Engineer: The target is a bacterial HEPN domain-containing protein: MKEFAATEWQRALRTLASGSQLVDTDPDSAASRAYYAAFHALTALFALRGQTFSKHSALRGALHRELIKTGQWSADIGRSYDFLIDMRETGDYGGLISVSQNDAGMALAKAESIIEAVKQYCPEFA

The starting nanobody, numbered sequentially, is: EVQLVESGGGLVQAGGSLRLSCVASGITIEDKLMAWYRQPPGNERDWVATIFRDVTKYADSVKGRFTVSRDNAKNTLYLQMNSLEPEDTATYYCWDFRNRIWGQGTLVTVSS

Here is the predicted structure of the unmutated complex.
């Protein structure tokens, strides 16, 4: 679990950095990278707690149930993750609608804030 | 108030080197997602390099020649530019992804 969590944490950092280069040229992909960066960071957090998930929706559920609804994290973090889910879906499956450069930038900012929240919550990632 | 102030630009001959600095105030840049961009004369702003904690990424056009780094004690982001080419002529900006703040820019002119 600790090795898996560390691997997922490093994937989160690399994925966000990769997304940052795409904001101007491929906002759909930048938004997708922002989502996956947050996803990997949360995966790392829950792995340290002995939890793994076979589905993305199970991870989202755990975030809301265990960290947001308990008051440990602000509701803004939950809304940020849900924004990232929406942007990833738009970027991955948006036929007539694509992610704007502004929304891709917001996705990166929100993913960074989630990664920071994980870092503060998990001394292992200091 | 959050501010980013770039410096270190100037005129340099092709093959030369410069180090740009970006001093931040109002925020601490340690571990933050930060980038360098550049705007060539008459063109749009292009991404150059990103740093996030210890991860760095570079545009293909600058790989192996440019290095992004930061000094947390000085709250300063750096761009070391080696083997400069005339195509590197641009105003260079630092960027804070979280607050979405630009600096004023510093001009680099590379002559042949």
């Amino acid at each position: 679990m600790k090795e898996f969590a560390a691997t997922e944490w490093q994937r989160a950092l690399r994925t966000l950095a990769s997304g940052s280069q795409l904001v101007d040229t491929d906002p759909d992909s930048a938004a997708s990278r922002a989502y996956y960066a947050a996803f990997h960071a949360l995966t790392a957090l829950f792995a340290l707690r002995g939890q793994t998930f076979s589905k993305h929706s199970a991870l989202r559920g755990a975030l809301h149930r265990e960290l947001i609804k308990t008051g440990q994290w602000s509701a803004d973090i939950g809304r940020s993750y849900d924004f990232l889910i929406d942007m990833r879906e738009t970027g991955d499956y948006g036929g007539l609608i694509s992610v704007s450069q502004n929304d891709a930038g917001m996705a990166l900012a929100k993913a960074e804030s989630i990664i920071e929240a994980v870092k503060q919550y998990c001394p292992e990632f200091a | 108030e959050v501010q980013l102030v770039e410096s270190g630009g100037g005129l340099v001959q092709a093959g030369g080197s410069l180090r740009l600095s970006c001093v931040a105030s109002g925020i601490t840049i340690e571990d933050k997602l930060m980038a360098w961009y550049r705007q060539p004369p008459g063109n749009e702003r292009d991404w150059v390099a990103t740093i996030f904690r210890d991860v760095t990424k570079y545009a293909d056009s600058v790989k192996g020649r440019f290095t992004v780094s930061r000094d947390n004690a000085k709250n300063t982001l750096y761009l070391q530019m080696n083997s400069l080419e005339p195509e590197d002529t641009a105003t260079y900006y630092c960027w804070d992804f979280r607050n979405r703040i630009w600096g004023q820019g510093t001009l680099v002119t590379v002559s042949s």

Analyst: All structures and binding outcomes here are computed predictions, not measurements.

Engineer: Binder R100, in CDR3, hydrogen-bonds to target N102 and rests against G105. Would R100Q strengthen binding?

Analyst: No, predicted binding weakens sharply. No reliable pose emerges, so the cause stays open.

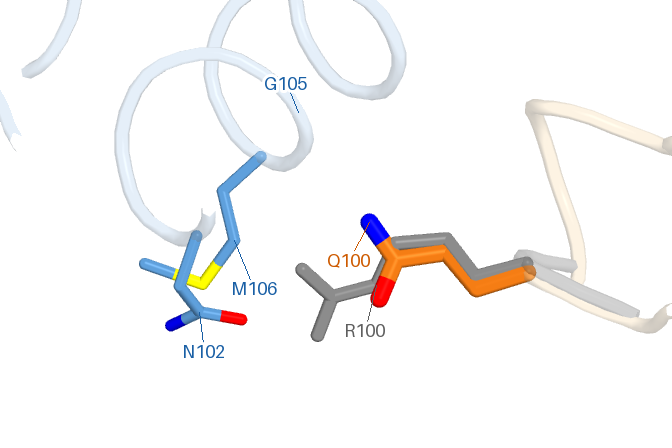
R100Q on the earlier pose near target N102 and G105, with old side chains gray, new ones orange and target residues blue. The close-ups each come from a single predicted structure, whose polar contacts are dashed; the text follows the consensus of the predictions, so the two can differ.

Engineer: Does combining K32R, T50N, F52W and K57I make the binder less effective? In CDR1, K32 grazes target E112. In CDR2, T50 and K57 touch target A17 and hydrogen-bond to S20 and S18 respectively, while F52 contacts target L13, L16, E112 and I115.

Analyst: Yes, far less effective in the prediction, with no dependable placement. Tryptophan may crowd that hydrophobic patch, but no substitution is isolated.

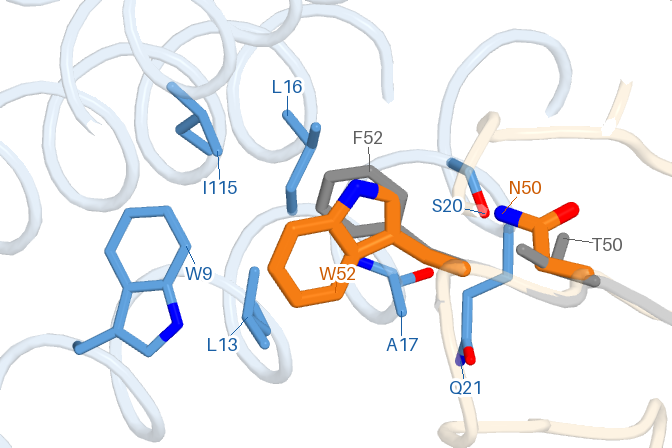
F52W and T50N on the earlier pose, near target L13, L16 and S20.

Engineer: Binder D31 forms a salt bridge with target K119, and L33 contacts L16 and S20, with a backbone hydrogen bond to E112. Binder D54 has no steady partner; R100 holds target N102. True or false: D31L, L33S, D54N and R100H together favor binding.

Analyst: False; they are predicted to disfavor it heavily, and the pose is uncertain. Losing both a charge pair and leucine's bulk could contribute.

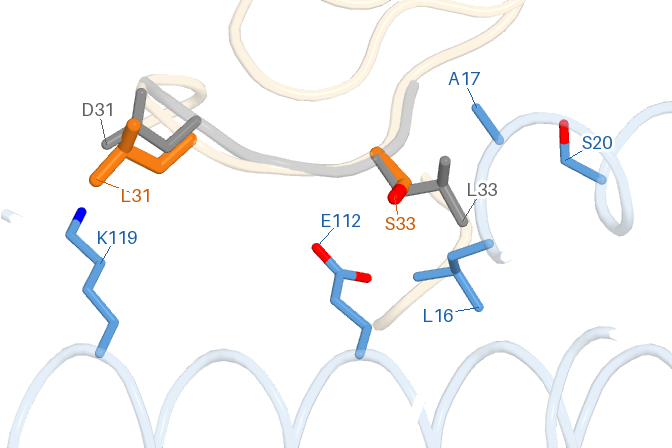
L33S and D31L on the earlier pose, near target L16 and K119.

Engineer: Would D31S with F97L strengthen binding? D31 pairs with target K119, and F97, in CDR3, lies against target S20 and L108.

Analyst: No, modelled binding falls steeply, without a trustworthy pose. Removing the charge, the ring or both may be responsible.

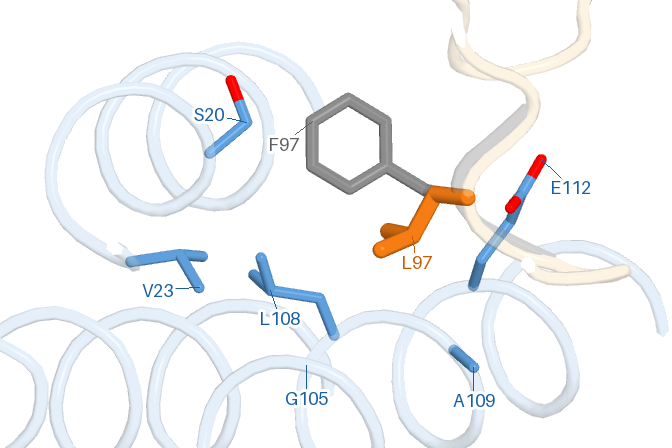
F97L on the earlier pose, near target S20 and L108.

Engineer: Do K32R and K57E make the binder less effective? K32 brushes target E112; K57 contacts target A17 and hydrogen-bonds to S18.

Analyst: No, more effective by prediction, making this the best design so far. R32 still only brushes E112, and E57 touches A17 and S18 without the hydrogen bond. Binder L33 trades packing on target S20 for E112. These contacts don't explain the gain.

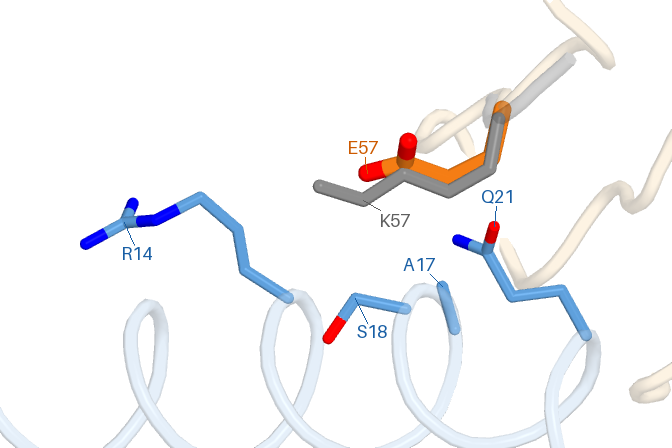
K57E near target R14, A17 and S18.

Engineer: True or false: relative to that design, F52L with F97S favors binding. F52 covers target L13, L16 and I115, and F97 covers S20 and L108.

Analyst: False; predicted binding drops. L52 no longer reaches I115, and S97 merely skims target L108, A109 and E112. The smaller side chains probably bury less hydrophobic surface.

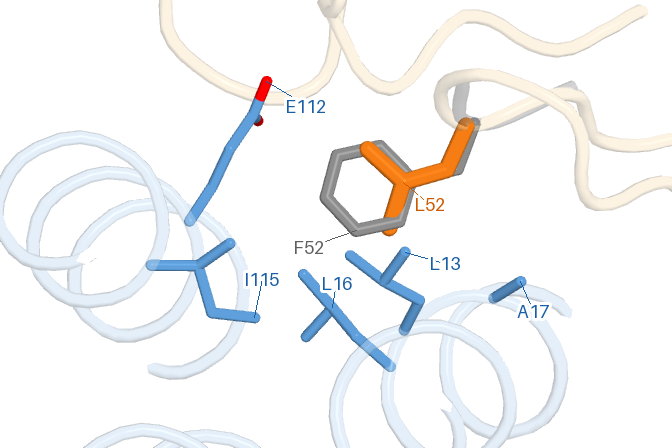
F52L near target L13, L16 and I115.

Engineer: Binder R53 touches target L13 and hydrogen-bonds to the F125 and A126 backbone, close to the like-charged K119. Binder V55 meets target R14 and A17, F97 meets S20 and L108, and R100 bonds to N102. Would R53G, V55M, F97V and R100K strengthen binding?

Analyst: No, it is expected to weaken greatly. With no convincing pose, the missing ring at 97 is just one suspect.

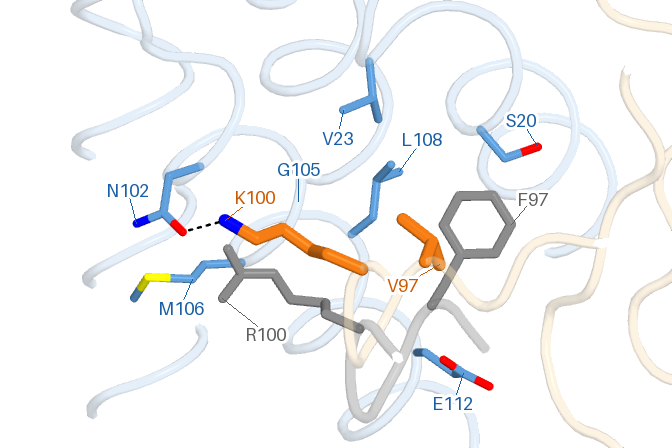
F97V and R100K near target S20, L108 and N102.

Engineer: Do R32H, F52V, R98F and R100Q make the binder less effective? R32 grazes target E112, F52 covers L13, L16 and I115, R98 forms a salt bridge with E112, and R100 bonds to N102.

Analyst: Yes, much less effective as modelled. H32 still grazes E112, V52 keeps only L13, F98 touches E112 without a charge pair, and Q100 skims target G105 and M106. The lost packing and salt bridge plausibly add up.

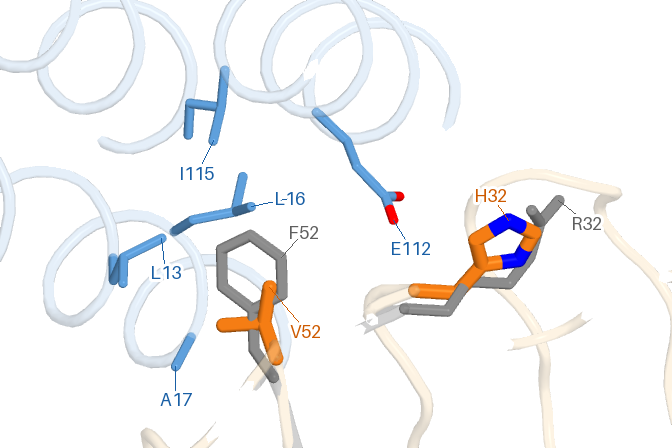
F52V and R32H near target L13, L16 and E112.

Engineer: True or false: R98I with R100K favors binding. These arginines engage target E112 and N102 respectively.

Analyst: False; the prediction is far worse and gives no secure pose. Isoleucine cannot pair with glutamate, which may matter, though its effect isn't separated from lysine's.

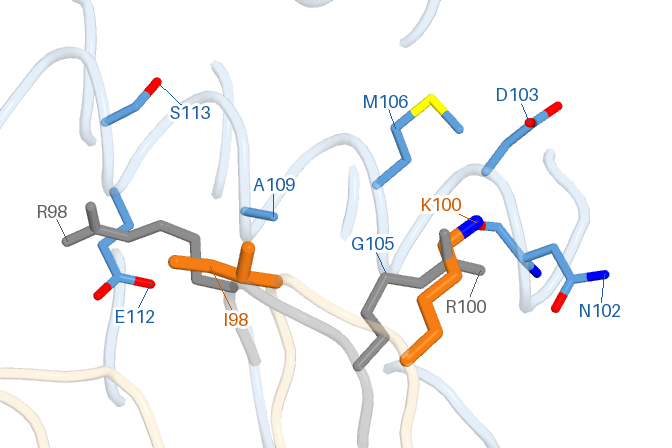
R100K and R98I near target N102 and E112.

Engineer: Binder V55 sits against target R14 and A17. Would V55Y alone strengthen binding?

Analyst: Yes, predicted binding gets stronger. Y55 lies against target L13 and R14 and hydrogen-bonds to Q10. Tyrosine likely suits this spot by offering a broad ring with a polar tip. This becomes the best design so far.

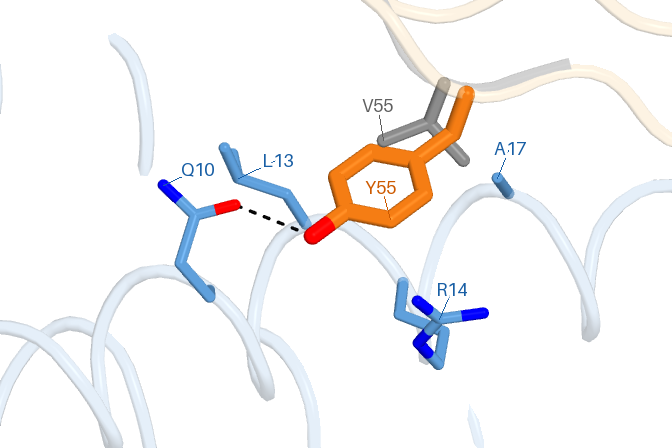
V55Y near target Q10, L13 and R14.

Engineer: Do L33R, T50V, R53T and E57D make it less effective? L33 contacts target L16 and E112, T50 hydrogen-bonds to S20, R53 reaches L13 and the F125 backbone, and E57 touches A17 and S18.

Analyst: Yes, far less effective in the prediction, with the placement unresolved. Burying arginine beside target L16 or removing threonine's hydroxyl could each be costly.

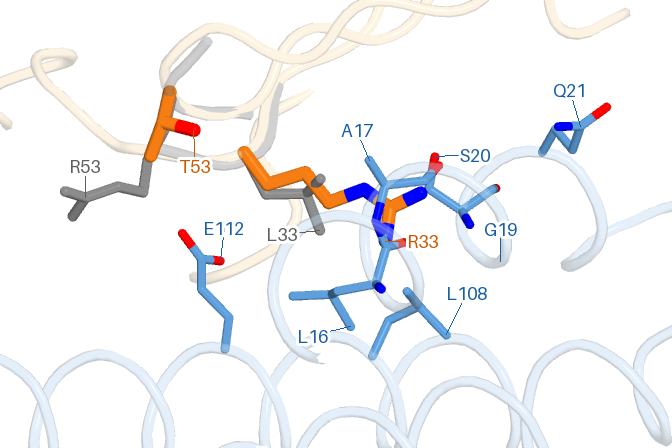
L33R and R53T on the earlier pose, near target L16 and E112.

Engineer: True or false: R32K, R53E, D54E and Y55S together favor binding. R32 brushes target E112, R53 sits by L13, K119 and F125, D54 lacks a steady contact, and Y55 engages Q10, L13 and R14.

Analyst: False; computed binding declines. K32 and R98 form salt bridges with target E116, E53 forms one with K119, and E54 stays unengaged. But S55 hardly reaches the target, so losing tyrosine may outweigh the new pairs.

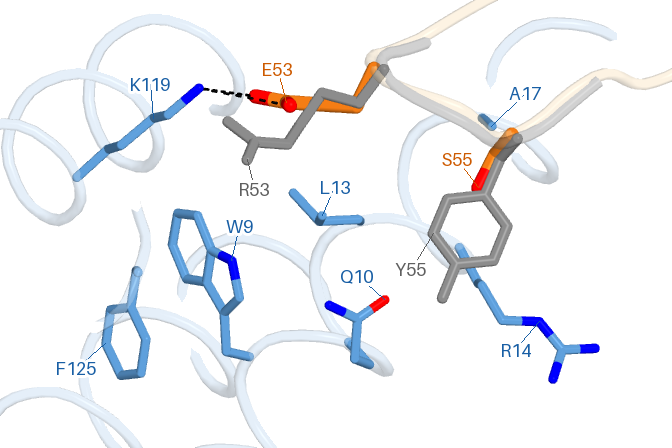
R53E and Y55S near target Q10, L13, R14 and K119.

Engineer: Would E30S, R53E, E57Y and R100P strengthen binding? E30 has no steady partner, R53 lies by target L13, K119 and F125, E57 touches A17 and S18, and R100 contacts N102, G105 and M106.

Analyst: Yes, modelled binding strengthens, and all four carry into the best design so far. E53 keeps L13 and pairs with K119, Y57 covers A17 and S18, and R98 gains target A109 and a salt bridge to E116. Neither S30 nor P100 makes steady contact, so bonding to N102 is dispensable here. Replacing repulsion at K119 with attraction, while keeping Y55, probably helps, but the credit can't be divided.

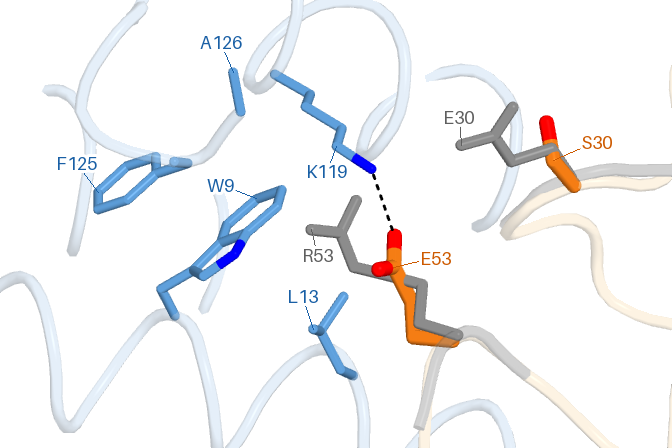
R53E and E30S, with target L13, K119 and F125.

Engineer: Do F52M and F97Y make the binder less effective? F52 covers target L13, L16, A17 and I115; F97 covers S20 and L108.

Analyst: Yes, predicted binding is much weaker. Y97 keeps its contacts and adds a hydrogen bond to the S20 backbone, while M52 loses L13 and I115. That suggests thinner packing at 52, without clearing Y97.

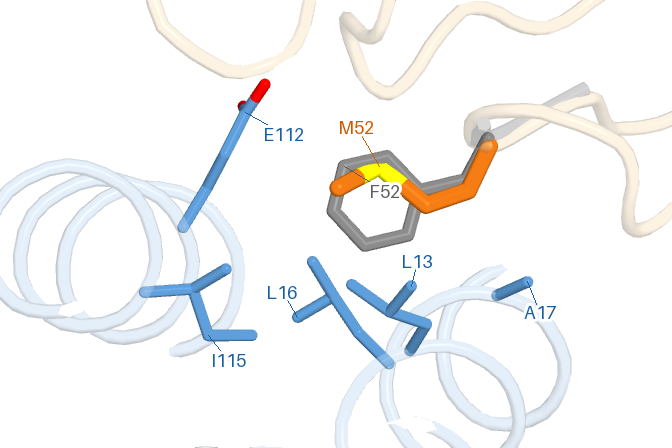
F52M near target L13, L16 and I115.

Engineer: True or false: L33V alone favors binding. L33 nestles against target L16, S20 and E112, with a backbone hydrogen bond to E112.

Analyst: False; it is predicted to disfavor binding strongly. The pose shifts, V33 has no steady contact, binder D31 loses target K119, and binder F52 loses I115. Valine, shorter and branched nearer the backbone, apparently cannot seat the binder as leucine does.

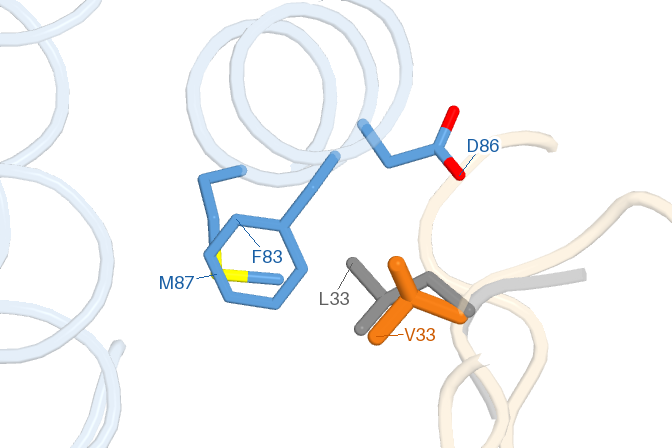
L33V with the old binder laid onto the new pose, near target F83, D86 and M87.

Engineer: Would R32E, F52H, Y55F and Y57W strengthen binding? R32 grazes target E112, F52 covers the patch around L16, Y55 hydrogen-bonds to Q10, and Y57 covers A17 and S18.

Analyst: No, expected binding weakens greatly, with no credible pose. A more polar ring at 52, the missing hydroxyl at 55 or added negative charge near E112 could contribute.

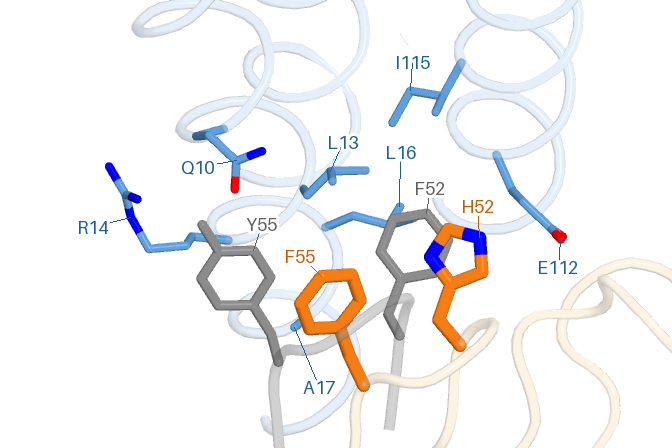
F52H and Y55F near target Q10, L13 and L16.

Engineer: Which design is best overall?

Analyst: The one from round 13, carrying E30S, K32R, R53E, V55Y, K57Y and R100P. Its interface is confidently modelled, and its predicted binding is far better than the start's: EVQLVESGGGLVQAGGSLRLSCVASGITISDRLMAWYRQPPGNERDWVATIFEDYTYYADSVKGRFTVSRDNAKNTLYLQMNSLEPEDTATYYCWDFRNPIWGQGTLVTVSS

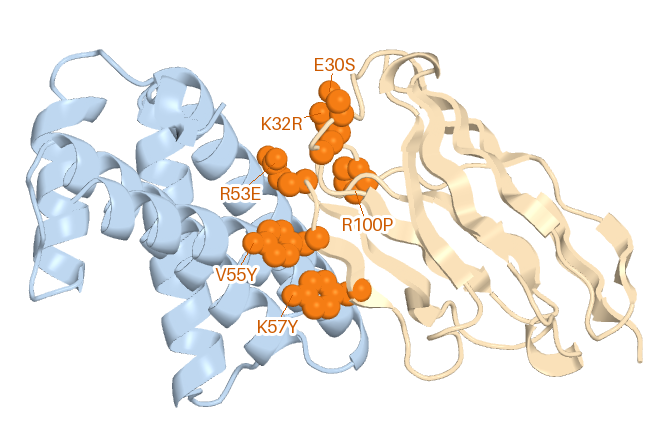
The final complex, with target pale blue, binder pale orange and side chains changed from the start as orange spheres.

Engineer: What does this target want from a binder?

Analyst: The predictions favor hydrophobic coverage of its helices: binder L33 against target L16 and S20, F52 over L13, L16 and I115, and F97 on S20 and L108. Tyrosine at binder 55 adds packing and a bond to target Q10. Single substitutions support L33 and Y55; the phenylalanine evidence comes from combinations.

Around that core, the favored design matches charges, with binder D31 and E53 facing target K119, and R98 reaching E116. Binder T50 hydrogen-bonds to target S20, while W47 and Y57 cover Q21 and A17 respectively.

The predictions argue against shrinking 33 or 55, replacing either phenylalanine, or removing the charge at 31 or 98. Position 100 remains unexplained: glutamine alone hurt, yet proline appears in the best design. Extra salt bridges seem a poor trade for lost packing.